User: Which surface of the Nitrosopumilus output domain-containing protein from Thermococcus does this antibody Fv cover?

Target: MSDPRVGSAMVTATAKEILRRLGRPFEATITAYLNSKYDKGIEIIEEDPRKFYSALKELFGEFAAKIFIYNLVAELHLPVKSTEIEDLLQILEEYIGG

Starting design: VH: EVQLQQSGPELVKPGASVKMSCKASGYDLAYYRMHWVKQKPGQGLEWIGYIYPGKGTIKYNEKFKGKATLTSDKSSSTAYMELSSLTSEDSAVYYCARFRRPYYWGQGTLVTVSA VL: DIVMTQSPATLSVTPGDRVSLSCRASQSIDSELHWYRQKSHESPRLLIKYASTLESGIPSRFSGSGSGSDFTLSINSVEPEDVGVYYCQNDDPSQNTFGSGTKLEIK

Modelled complex:
Amino acid sequence: MSDPRVGSAMVTATAKEILRRLGRPFEATITAYLNSKYDKGIEIIEEDPRKFYSALKELFGEFAAKIFIYNLVAELHLPVKSTEIEDLLQILEEYIGG
Amino acid sequence: EVQLQQSGPELVKPGASVKMSCKASGYDLAYYRMHWVKQKPGQGLEWIGYIYPGKGTIKYNEKFKGKATLTSDKSSSTAYMELSSLTSEDSAVYYCARFRRPYYWGQGTLVTVSA
Amino acid sequence: DIVMTQSPATLSVTPGDRVSLSCRASQSIDSELHWYRQKSHESPRLLIKYASTLESGIPSRFSGSGSGSDFTLSINSVEPEDVGVYYCQNDDPSQNTFGSGTKLEIK
């Protein structure tokens, strides 16, 4: 079992990597939105991945947001038994702890 | 399987303090917040705060700052809550709970403050 | 601070009735809302998480809907075992708030 502080930091790092592969404007856009709405950066995903998903959905649409979360879970090498967003968010939450 | 076993009922005098326990089994206490909730007889649920042992963080409802003190002992897998300067307003059932899957509530600890 | 307002305070019904319980947040909480039932002399039991996700082991007659600030718990055919007090909860890392509860009674 991993230390929750280590696991949550890996989630943030992986999310940033995926955003950077999509292009720096995407990372900048979501960072600005999160700062405006929650006074937080991308690291909000370590505290409340559902707020992060909500931001993705608002900015890029539901399908893109779901794909992002799926890719995040997959790149963290977490077990994926379902493509349903609720199941993916639960897997992510269990990895972070809480 | 997850279980939260709370310490037994307490009868205490006004002005005293009481410390109750919540022993977690079936998971590692360090990875999850342990929440505490107050329920006065016949009344609703009131959140007191949480302790997150693995991250070393504690959060209190402002109403309970100075009244409740949350601690934990990871080696015994036990969370604690101490209530200080007791008055009749502190007479209630106190629950410990986890608010992540699997969701679980302890059976409650009855505290009765009586002269 | 977020206030959770539940209505009605008491709901008296006949078995088989379809009922709806309301929970309103004083500001948007997205879908970070959970529903519990507390039977007499028992700890609360989770029914619905994240506004609409049914907890494992909860009968399918229970459902949840809503997002933002306006939420509903529905029971499509009330059974006698459903008697109890129903609480909504906003579970957020920065704060936690319970509603005042709705007592469900059988006539």
């Amino acid at each position: 079992m991993s230390d929750p502080r280590v696991g949550s930091a890996m989630v943030t790092a992986t999310a940033k990597e995926i955003l950077r592969r999509l292009g720096r404007p995407f990372e900048a856009t979501i960072t600005a939105y999160l700062n405006s709405k929650y006074d937080k950066g991308i690291e909000i995903i370590e505290e409340d991945p559902r707020k992060f998903y909500s931001a993705l959905k608002e900015l890029f649409g539901e399908f893109a947001a779901k794909i992002f979360i799926y890719n995040l879970v997959a790149e963290l090498h977490l077990p994926v038994k379902s493509t349903e967003i609720e199941d993916l968010l639960q897997i992510l939450e269990e990895y972070i702890g809480g | 399987e997850v279980q939260l076993q709370q310490s037994g009922p307490e009868l205490v005098k006004p002005g005293a303090s009481v410390k109750m326990s919540c022993k977690a089994s079936g998971y590692d206490l360090a990875y999850y917040r342990m929440h505490w909730v107050k329920q006065k007889p016949g009344q609703g649920l009131e959140w007191i705060g949480y302790i997150y042992p693995g991250k070393g963080t504690i959060k209190y409802n402002e109403k309970f700052k100075g009244k409740a003190t949350l601690t934990s002992d990871k080696s015994s897998s036990t969370a604690y809550m101490e209530l200080s300067s007791l008055t009749s307003e502190d007479s209630a059932v106190y629950y410990c709970a986890r608010f992540r899957r699997p969701y679980y509530w302890g059976q409650g600890t009855l505290v009765t403050v009586s002269a | 601070d977020i206030v959770m307002t539940q209505s009605p305070a008491t709901l008296s019904v006949t078995p088989g009735d379809r009922v709806s319980l309301s929970c309103r947040a004083s500001q948007s909480i997205d879908s970070e809302l959970h529903w519990y039932r507390q039977k007499s002399h028992e700890s609360p039991r989770l029914l619905i998480k994240y506004a609409s996700t049914l907890e494992s082991g909860i009968p399918s007659r229970f459902s949840g809907s809503g997002s933002g600030s306006d939420f509903t718990l529905s029971i499509n055919s009330v059974e006698p075992e459903d008697v109890g007090v129903y609480y909504c909860q906003n579970d957020d890392p920065s704060q936690n708030t319970f509603g005042s509860g709705t007592k469900l009674e059988i006539k």

Advisor: It covers both ends of the target chain and a helical face mixing acidic and basic side chains. VH sits over the termini, including the C-terminal Gly98, while VL lies against Tyr38, Asp48, Arg50 and Lys51. All structures and binding effects here are computed, so treat them as plausible estimates rather than measurements. Numbering is sequential along each chain, and residues without a VH or VL label are the target's.

User: What happens with VL T53H and VL D92E?

Advisor: VL Thr53 grazes Glu86, and VL Asp92 forms a salt bridge with Lys51 near the like-charged Asp48. The candidate is about level with the start by the score, so the start stays. The histidine rests against Glu86 and the glutamate keeps the bridge, apparently preserving the existing chemistry.

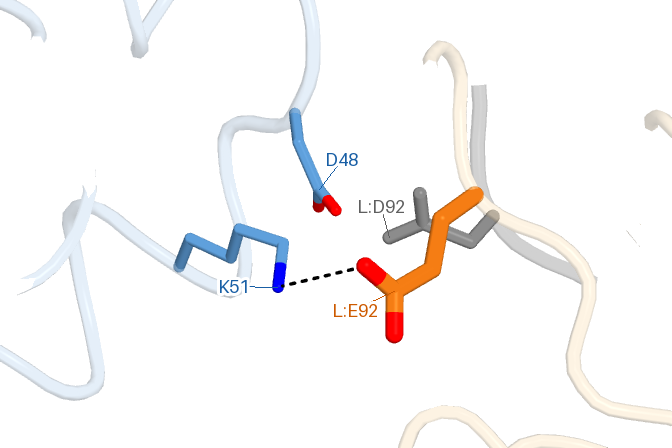
VL D92E near Asp48 and Lys51, with the old side chain gray, the new one orange and target residues blue. These views use one predicted model apiece and draw its polar contacts as dashes; the text goes by what most predictions agree on, which may be fewer bonds.

User: And VH A30S with VH Y31L?

Advisor: VH Ala30 brushes Pro4. VH Tyr31 lies along Met1 through Pro4 and hydrogen-bonds to the Ser2 backbone, while its own backbone bonds to Gly98. The score is essentially unchanged, and neither substitution is kept. The serine skims Arg5. The leucine packs against Pro4 and Arg5 and retains the Gly98 bond, so another hydrophobic side chain seems acceptable here.

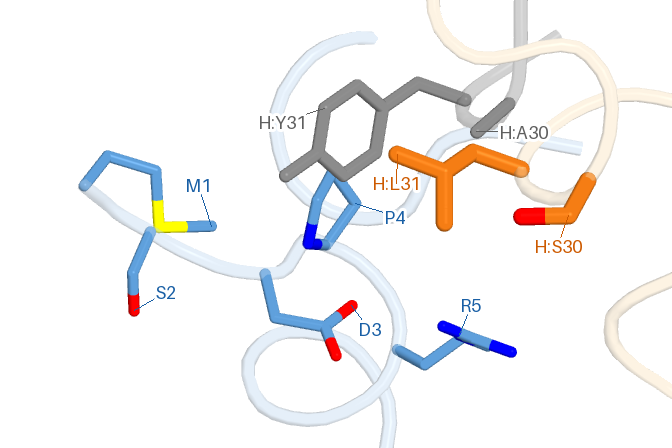
VH Y31L and A30S beside Met1 through Arg5.

User: How about VH Y32V with VL D92Y?

Advisor: VH Tyr32 leans on Gly97 and Gly98, and VL Asp92 pairs with Lys51. This candidate is inferior by the score, with no reliable placement on the target. Removing the acid facing Lys51 may hurt, but either substitution could be responsible.

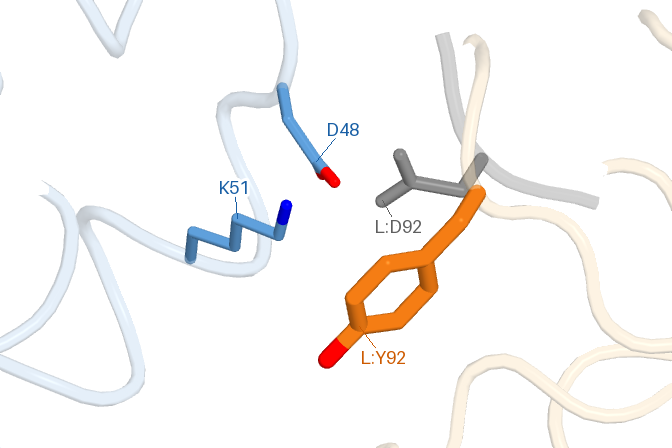
VL D92Y overlaid on the earlier design's pose, near Asp48 and Lys51.

User: What if VL D92E comes with VH Y32H?

Advisor: These replace the same Lys51 partner and the same ring over the terminal glycines. The result is roughly a tie, leaving the start in place. The glutamate bridges to Lys51, as VL Glu32 now does, while the histidine only grazes Gly98. VH Arg33 loses its Gly98 hydrogen bonds and VH Tyr52 gains bonds to the Ile96 and Gly97 backbone, so gains and losses may cancel.

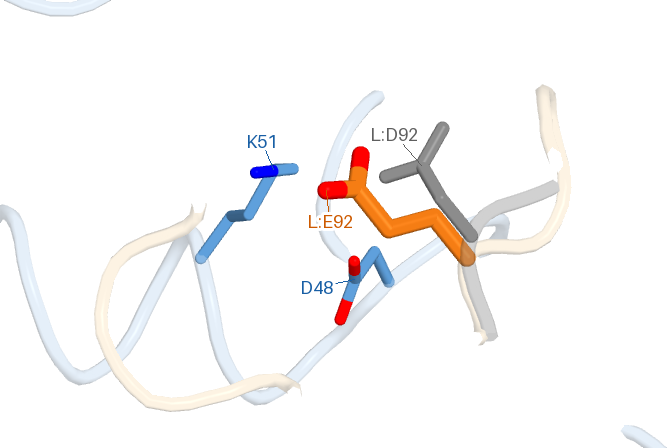
VL D92E beside Asp48 and Lys51.

User: What does VH R33L do alone?

Advisor: VH Arg33 packs against Gly98 and hydrogen-bonds to it through both backbone and side chain. By the score, leucine is far inferior, and the complex has no dependable pose. A chain's C-terminus carries a negative carboxylate, which probably favors a positive hydrogen-bond donor over a hydrocarbon.

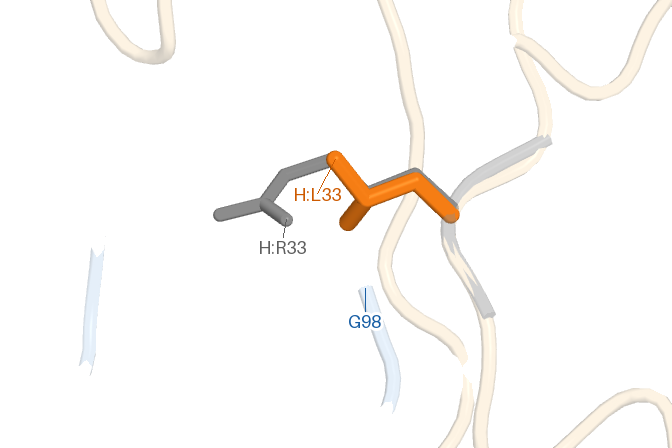
VH R33L superimposed on the earlier design's pose, beside Gly98.

User: And VL E32D with VL Y50L?

Advisor: VL Glu32 sits near the like-charged Asp48, while VL Tyr50 packs against Arg50 and hydrogen-bonds to Glu93. The pair is inferior by the score, and its docking is uncertain. Losing the ring against Arg50 is a plausible cause, though the shorter acid could also matter.

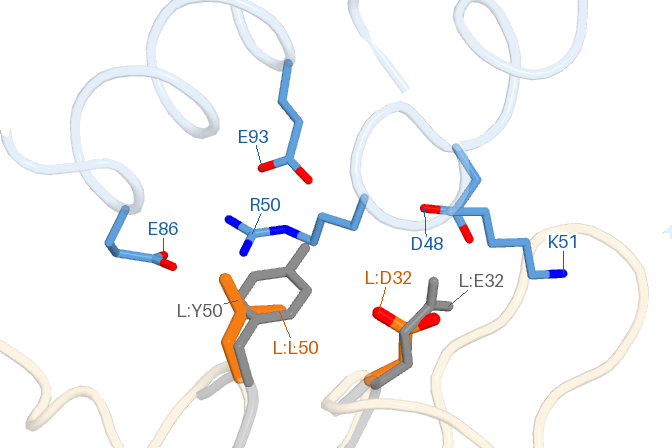
VL E32D and Y50L placed on the earlier design's pose, near Asp48, Arg50, Lys51 and Glu93.

User: What about VH Y52F with VH P102N?

Advisor: VH Tyr52 packs against Gly98 and hydrogen-bonds to its backbone, whereas VH Pro102 has no lasting target contact. This candidate is superior by the score and becomes the best design so far. The phenylalanine covers Pro4, Gly97 and Gly98, while the asparagine makes no consistent contact. VH Lys55 gains a bond to the Ile96 backbone, and VH Arg100 leaves Gly98 to pair with Asp48, near the like-charged Arg50. A nonpolar ring may suit this proline and glycine patch, but removing the binder's proline could also reshape CDR-H3.

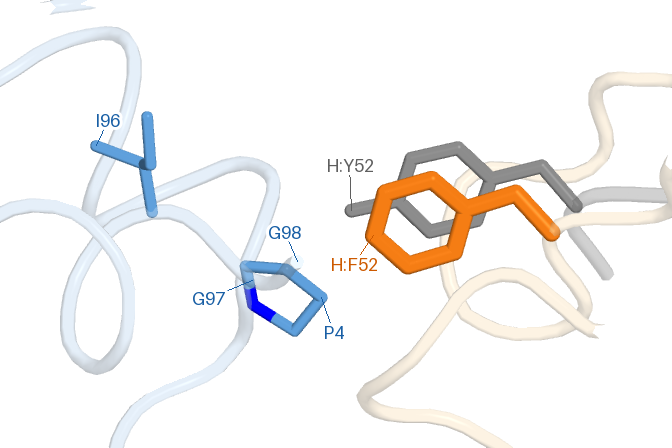
VH Y52F among Pro4, Ile96, Gly97 and Gly98.

User: From there, how does VL D30F fare?

Advisor: VL Asp30, in CDR-L1, now forms a salt bridge with Lys37 and a hydrogen bond with Tyr38. Phenylalanine proves inferior by the score and is dropped. It packs against Tyr38, which apparently cannot repay the lost polar interactions.

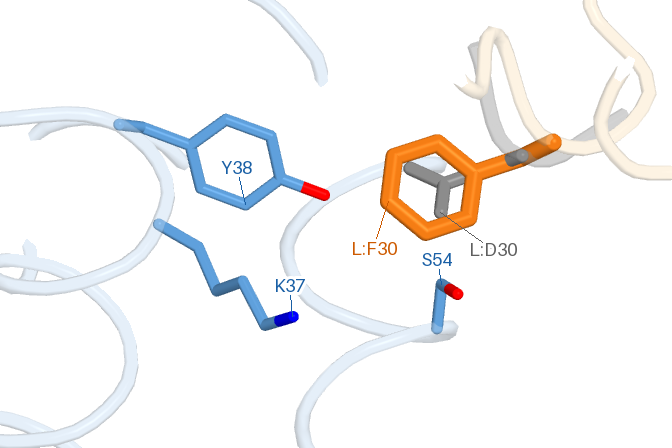
VL D30F beside Lys37 and Tyr38.

User: And VL Y50M?

Advisor: VL Tyr50, in CDR-L2, both packs against and hydrogen-bonds to Arg50. The score rates methionine inferior, so tyrosine stays. The flexible side chain hardly reaches Arg50, suggesting that the arginine's flat, charged group prefers an aromatic face.

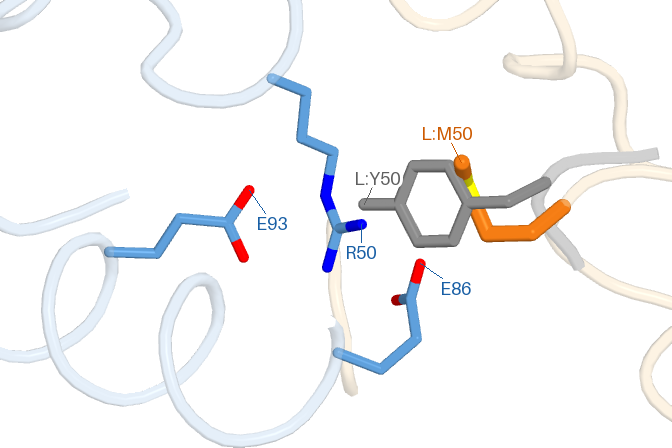
VL Y50M near Arg50, Glu86 and Glu93.

User: What about VH K55R with VL K49N?

Advisor: VH Lys55 packs against Pro4 and Arg5 and hydrogen-bonds to Ser8 and the Ile96 backbone. VL Lys49, in the framework, has no persistent target contact. Together the substitutions are far inferior by the score. The arginine bonds to the Glu46 and Ile96 backbones but gives up the packing and Ser8, while the asparagine stays off the target. Arginine's broader tip may fit poorly, although an indirect framework effect is possible.

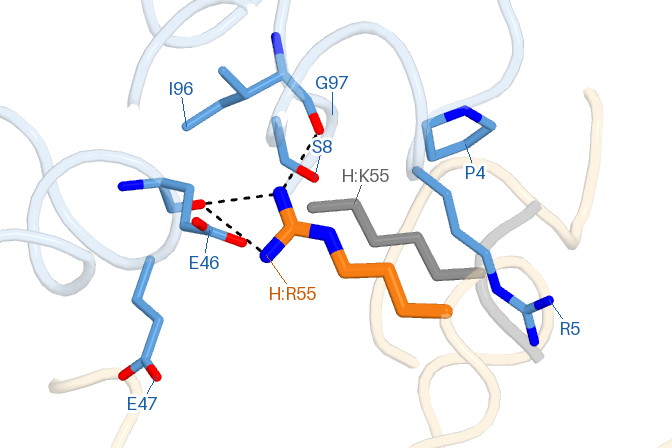
VH K55R near Pro4, Arg5, Ser8, Glu46 and Ile96.

User: How do VL Y50W and VL S94L compare?

Advisor: VL Tyr50 holds Arg50 as before, and VL Ser94 has no regular partner. The candidate is superior by the score, so both substitutions carry forward. The tryptophan packs against Arg50 and hydrogen-bonds to Glu86, the leucine brushes Ile44, Glu47 and Lys51, and VH Arg33 gains a bridge to Glu47. This fits an aromatic preference beside Arg50, without showing which substitution helps.

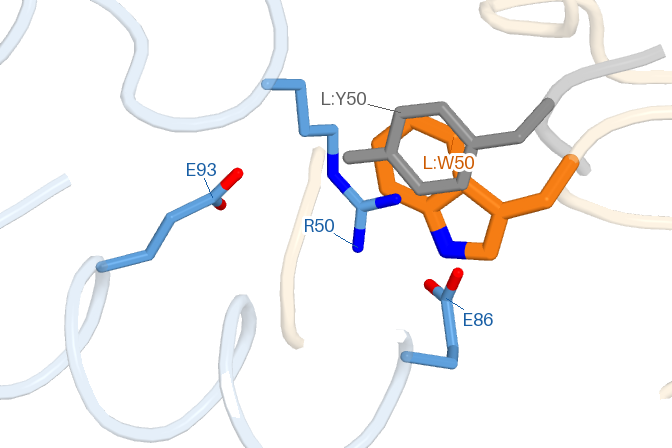
VL Y50W beside Arg50, Glu86 and Glu93.

User: What about VH G54Q, VL E32L and VL D92Q together?

Advisor: VH Gly54 lightly touches Asp3, Pro4 and Arg5. VL Glu32 and VL Asp92 both bridge to Lys51 while lying near Asp48. By the score this combination is far inferior, and no trustworthy pose emerges. Neutralizing the acids may cost more at Lys51 than it relieves at Asp48, or the glutamine replacing glycine may crowd the target.

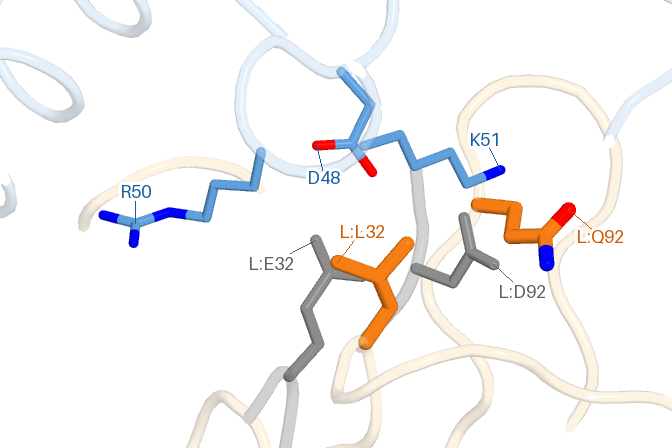
VL E32L and D92Q mapped onto Asp48, Arg50 and Lys51.

User: And VH Y31F, VH G56D and VH R101P?

Advisor: VH Tyr31 packs against Met1, Ser2 and Pro4, with hydrogen bonds to the Met1, Ser2 and Gly98 backbones. VH Gly56 skims Arg5, and VH Arg101 now only grazes Gln90 and Glu94. The trio is superior by the score and becomes the best design so far. The phenylalanine covers Ser2 through Pro4 and keeps the Gly98 bond, the aspartate bridges to Arg5, and the proline rests on Gln90 and Glu93. The new charge pair and closer packing plausibly outweigh losses such as VH Arg33's bridge to Glu47, but credit cannot be divided.

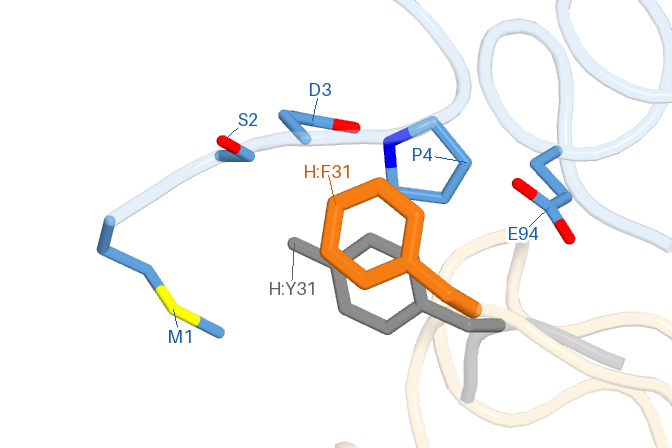
VH Y31F beside Met1 through Pro4 and Glu94.

User: What does VH Y32T do alone?

Advisor: VH Tyr32, in CDR-H1, packs against Gly98. Threonine is superior by the score and is kept, although it scarcely touches Gly98. VH Arg33 regains its packing there and VH Asn102 bonds to Glu94, while VH Phe31 loses its Gly98 bond and Asp3 contact. The benefit may be indirect, with threonine letting neighboring loops settle, but the other substitutions here do not establish that smaller is generally better.

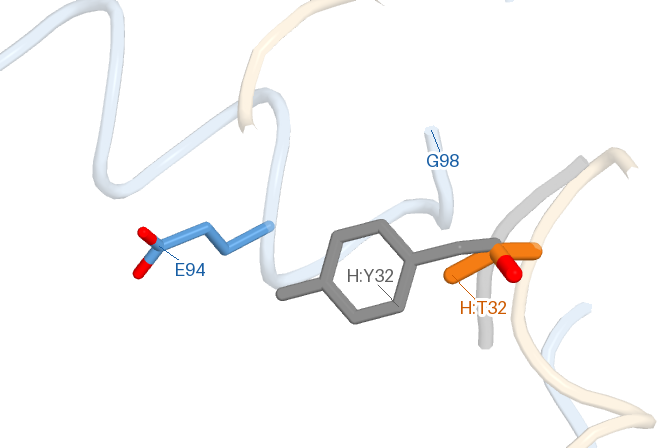
VH Y32T near Glu94 and Gly98.

User: How about VH F31N with VL D91A?

Advisor: VH Phe31 now nestles against Pro4, Tyr95 and Gly97, while VL Asp91 has no stable target contact. The score marks this candidate inferior. The new asparagine makes just a backbone bond to Gly98, the alanine stays off the target, and VH Asn102 loses its bonds to Gln90 and Glu94. Lost hydrophobic packing is a likely cause, though the VL substitution may contribute.

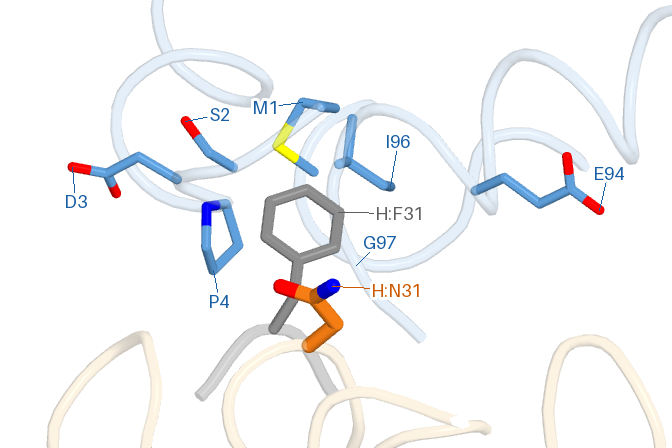
VH F31N near Pro4, Glu94, Ile96 and Gly97.

User: And VH R33K with VL W50Y?

Advisor: VH Arg33 packs against Gly98 and shares a backbone bond with it, and VL Trp50 lies on Arg50. The score shows no real difference, so the best design so far stands. The lysine bonds to the Gly97 and Gly98 backbones. The tyrosine packs against Arg50 and bonds to it and Glu93. VH Asn102 loses its bonds, but keeping a positive charge and an aromatic ring seems to preserve the essentials.

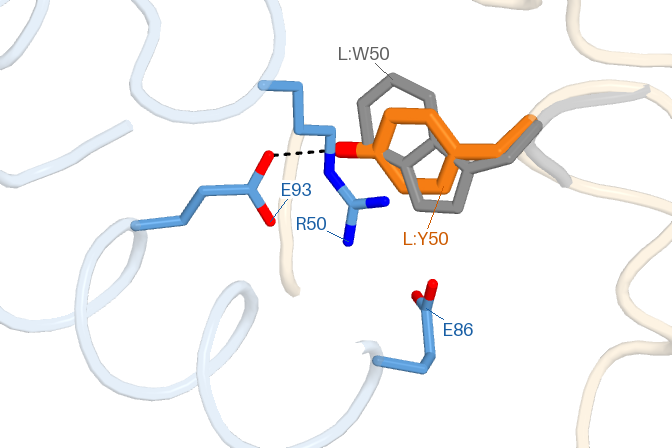
VL W50Y beside Arg50, Glu86 and Glu93.

User: What happens with VH T32A and VH G54L?

Advisor: VH Thr32 just reaches Gly98, and VH Gly54 skims Asp3 through Arg5. This pair is inferior by the score. The alanine grazes Gly97 and the leucine packs against Arg5, while VH Phe31 and VH Phe52 both lose Pro4. Despite new bridges to Glu46 and Glu94, the leucine's bulk may displace those rings, though the alanine's role is unresolved.

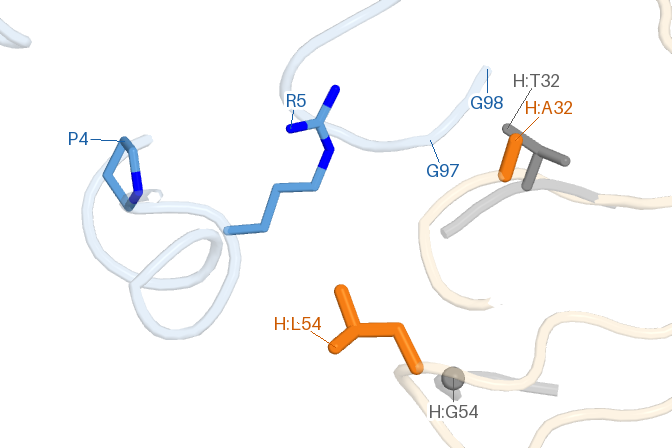
VH G54L and T32A near Pro4, Arg5, Gly97 and Gly98.

User: Which design is best overall, and what does this target want?

Advisor: It carries VH Y31F, Y32T, Y52F, G56D, R101P and P102N, plus VL Y50W and S94L. It is far superior to the start by the score, with a confidently predicted interface.

Final design: VH: EVQLQQSGPELVKPGASVKMSCKASGYDLAFTRMHWVKQKPGQGLEWIGYIFPGKDTIKYNEKFKGKATLTSDKSSSTAYMELSSLTSEDSAVYYCARFRPNYYWGQGTLVTVSA VL: DIVMTQSPATLSVTPGDRVSLSCRASQSIDSELHWYRQKSHESPRLLIKWASTLESGIPSRFSGSGSGSDFTLSINSVEPEDVGVYYCQNDDPLQNTFGSGTKLEIK

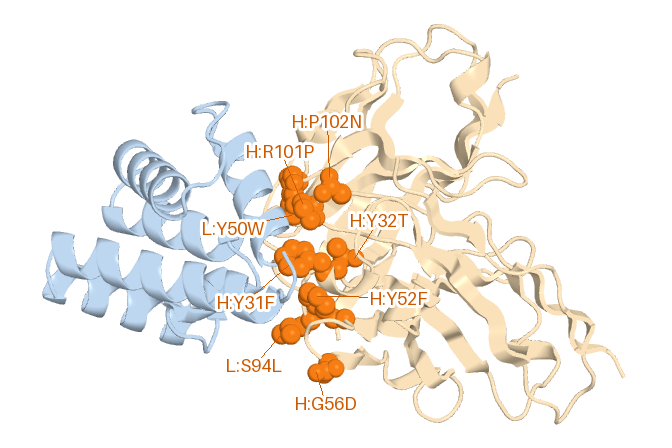
The whole final complex, with the target pale blue, the binder pale orange and side chains that differ from the start as orange spheres.

At the target's termini, the predictions favor hydrophobic side chains at VH 31 and 52 around Pro4, threonine at VH 32, and a positive side chain at VH 33 by Gly98. The best design also has VH Lys55 reaching Ser8 and Ile96, and VH Asp56 pairing with Arg5. In CDR-H3, VH Arg100 bridges to Asp48 and Glu93, while VH Pro101 and VH Asn102 meet the helix around Gln90.

On VL, they favor an aromatic ring at 50 against Arg50, aspartate at 30 for Lys37 and Tyr38, and acids at 32 and 92 for Lys51, despite nearby Asp48.

They argue against leucine at VH 33, phenylalanine at VL 30 and nonaromatic side chains at VL 50. More tentatively, since these appear only in combinations, they disfavor bulk at VH 54, arginine at VH 55, asparagine at VH 31 and neutralizing the acids that face Lys51.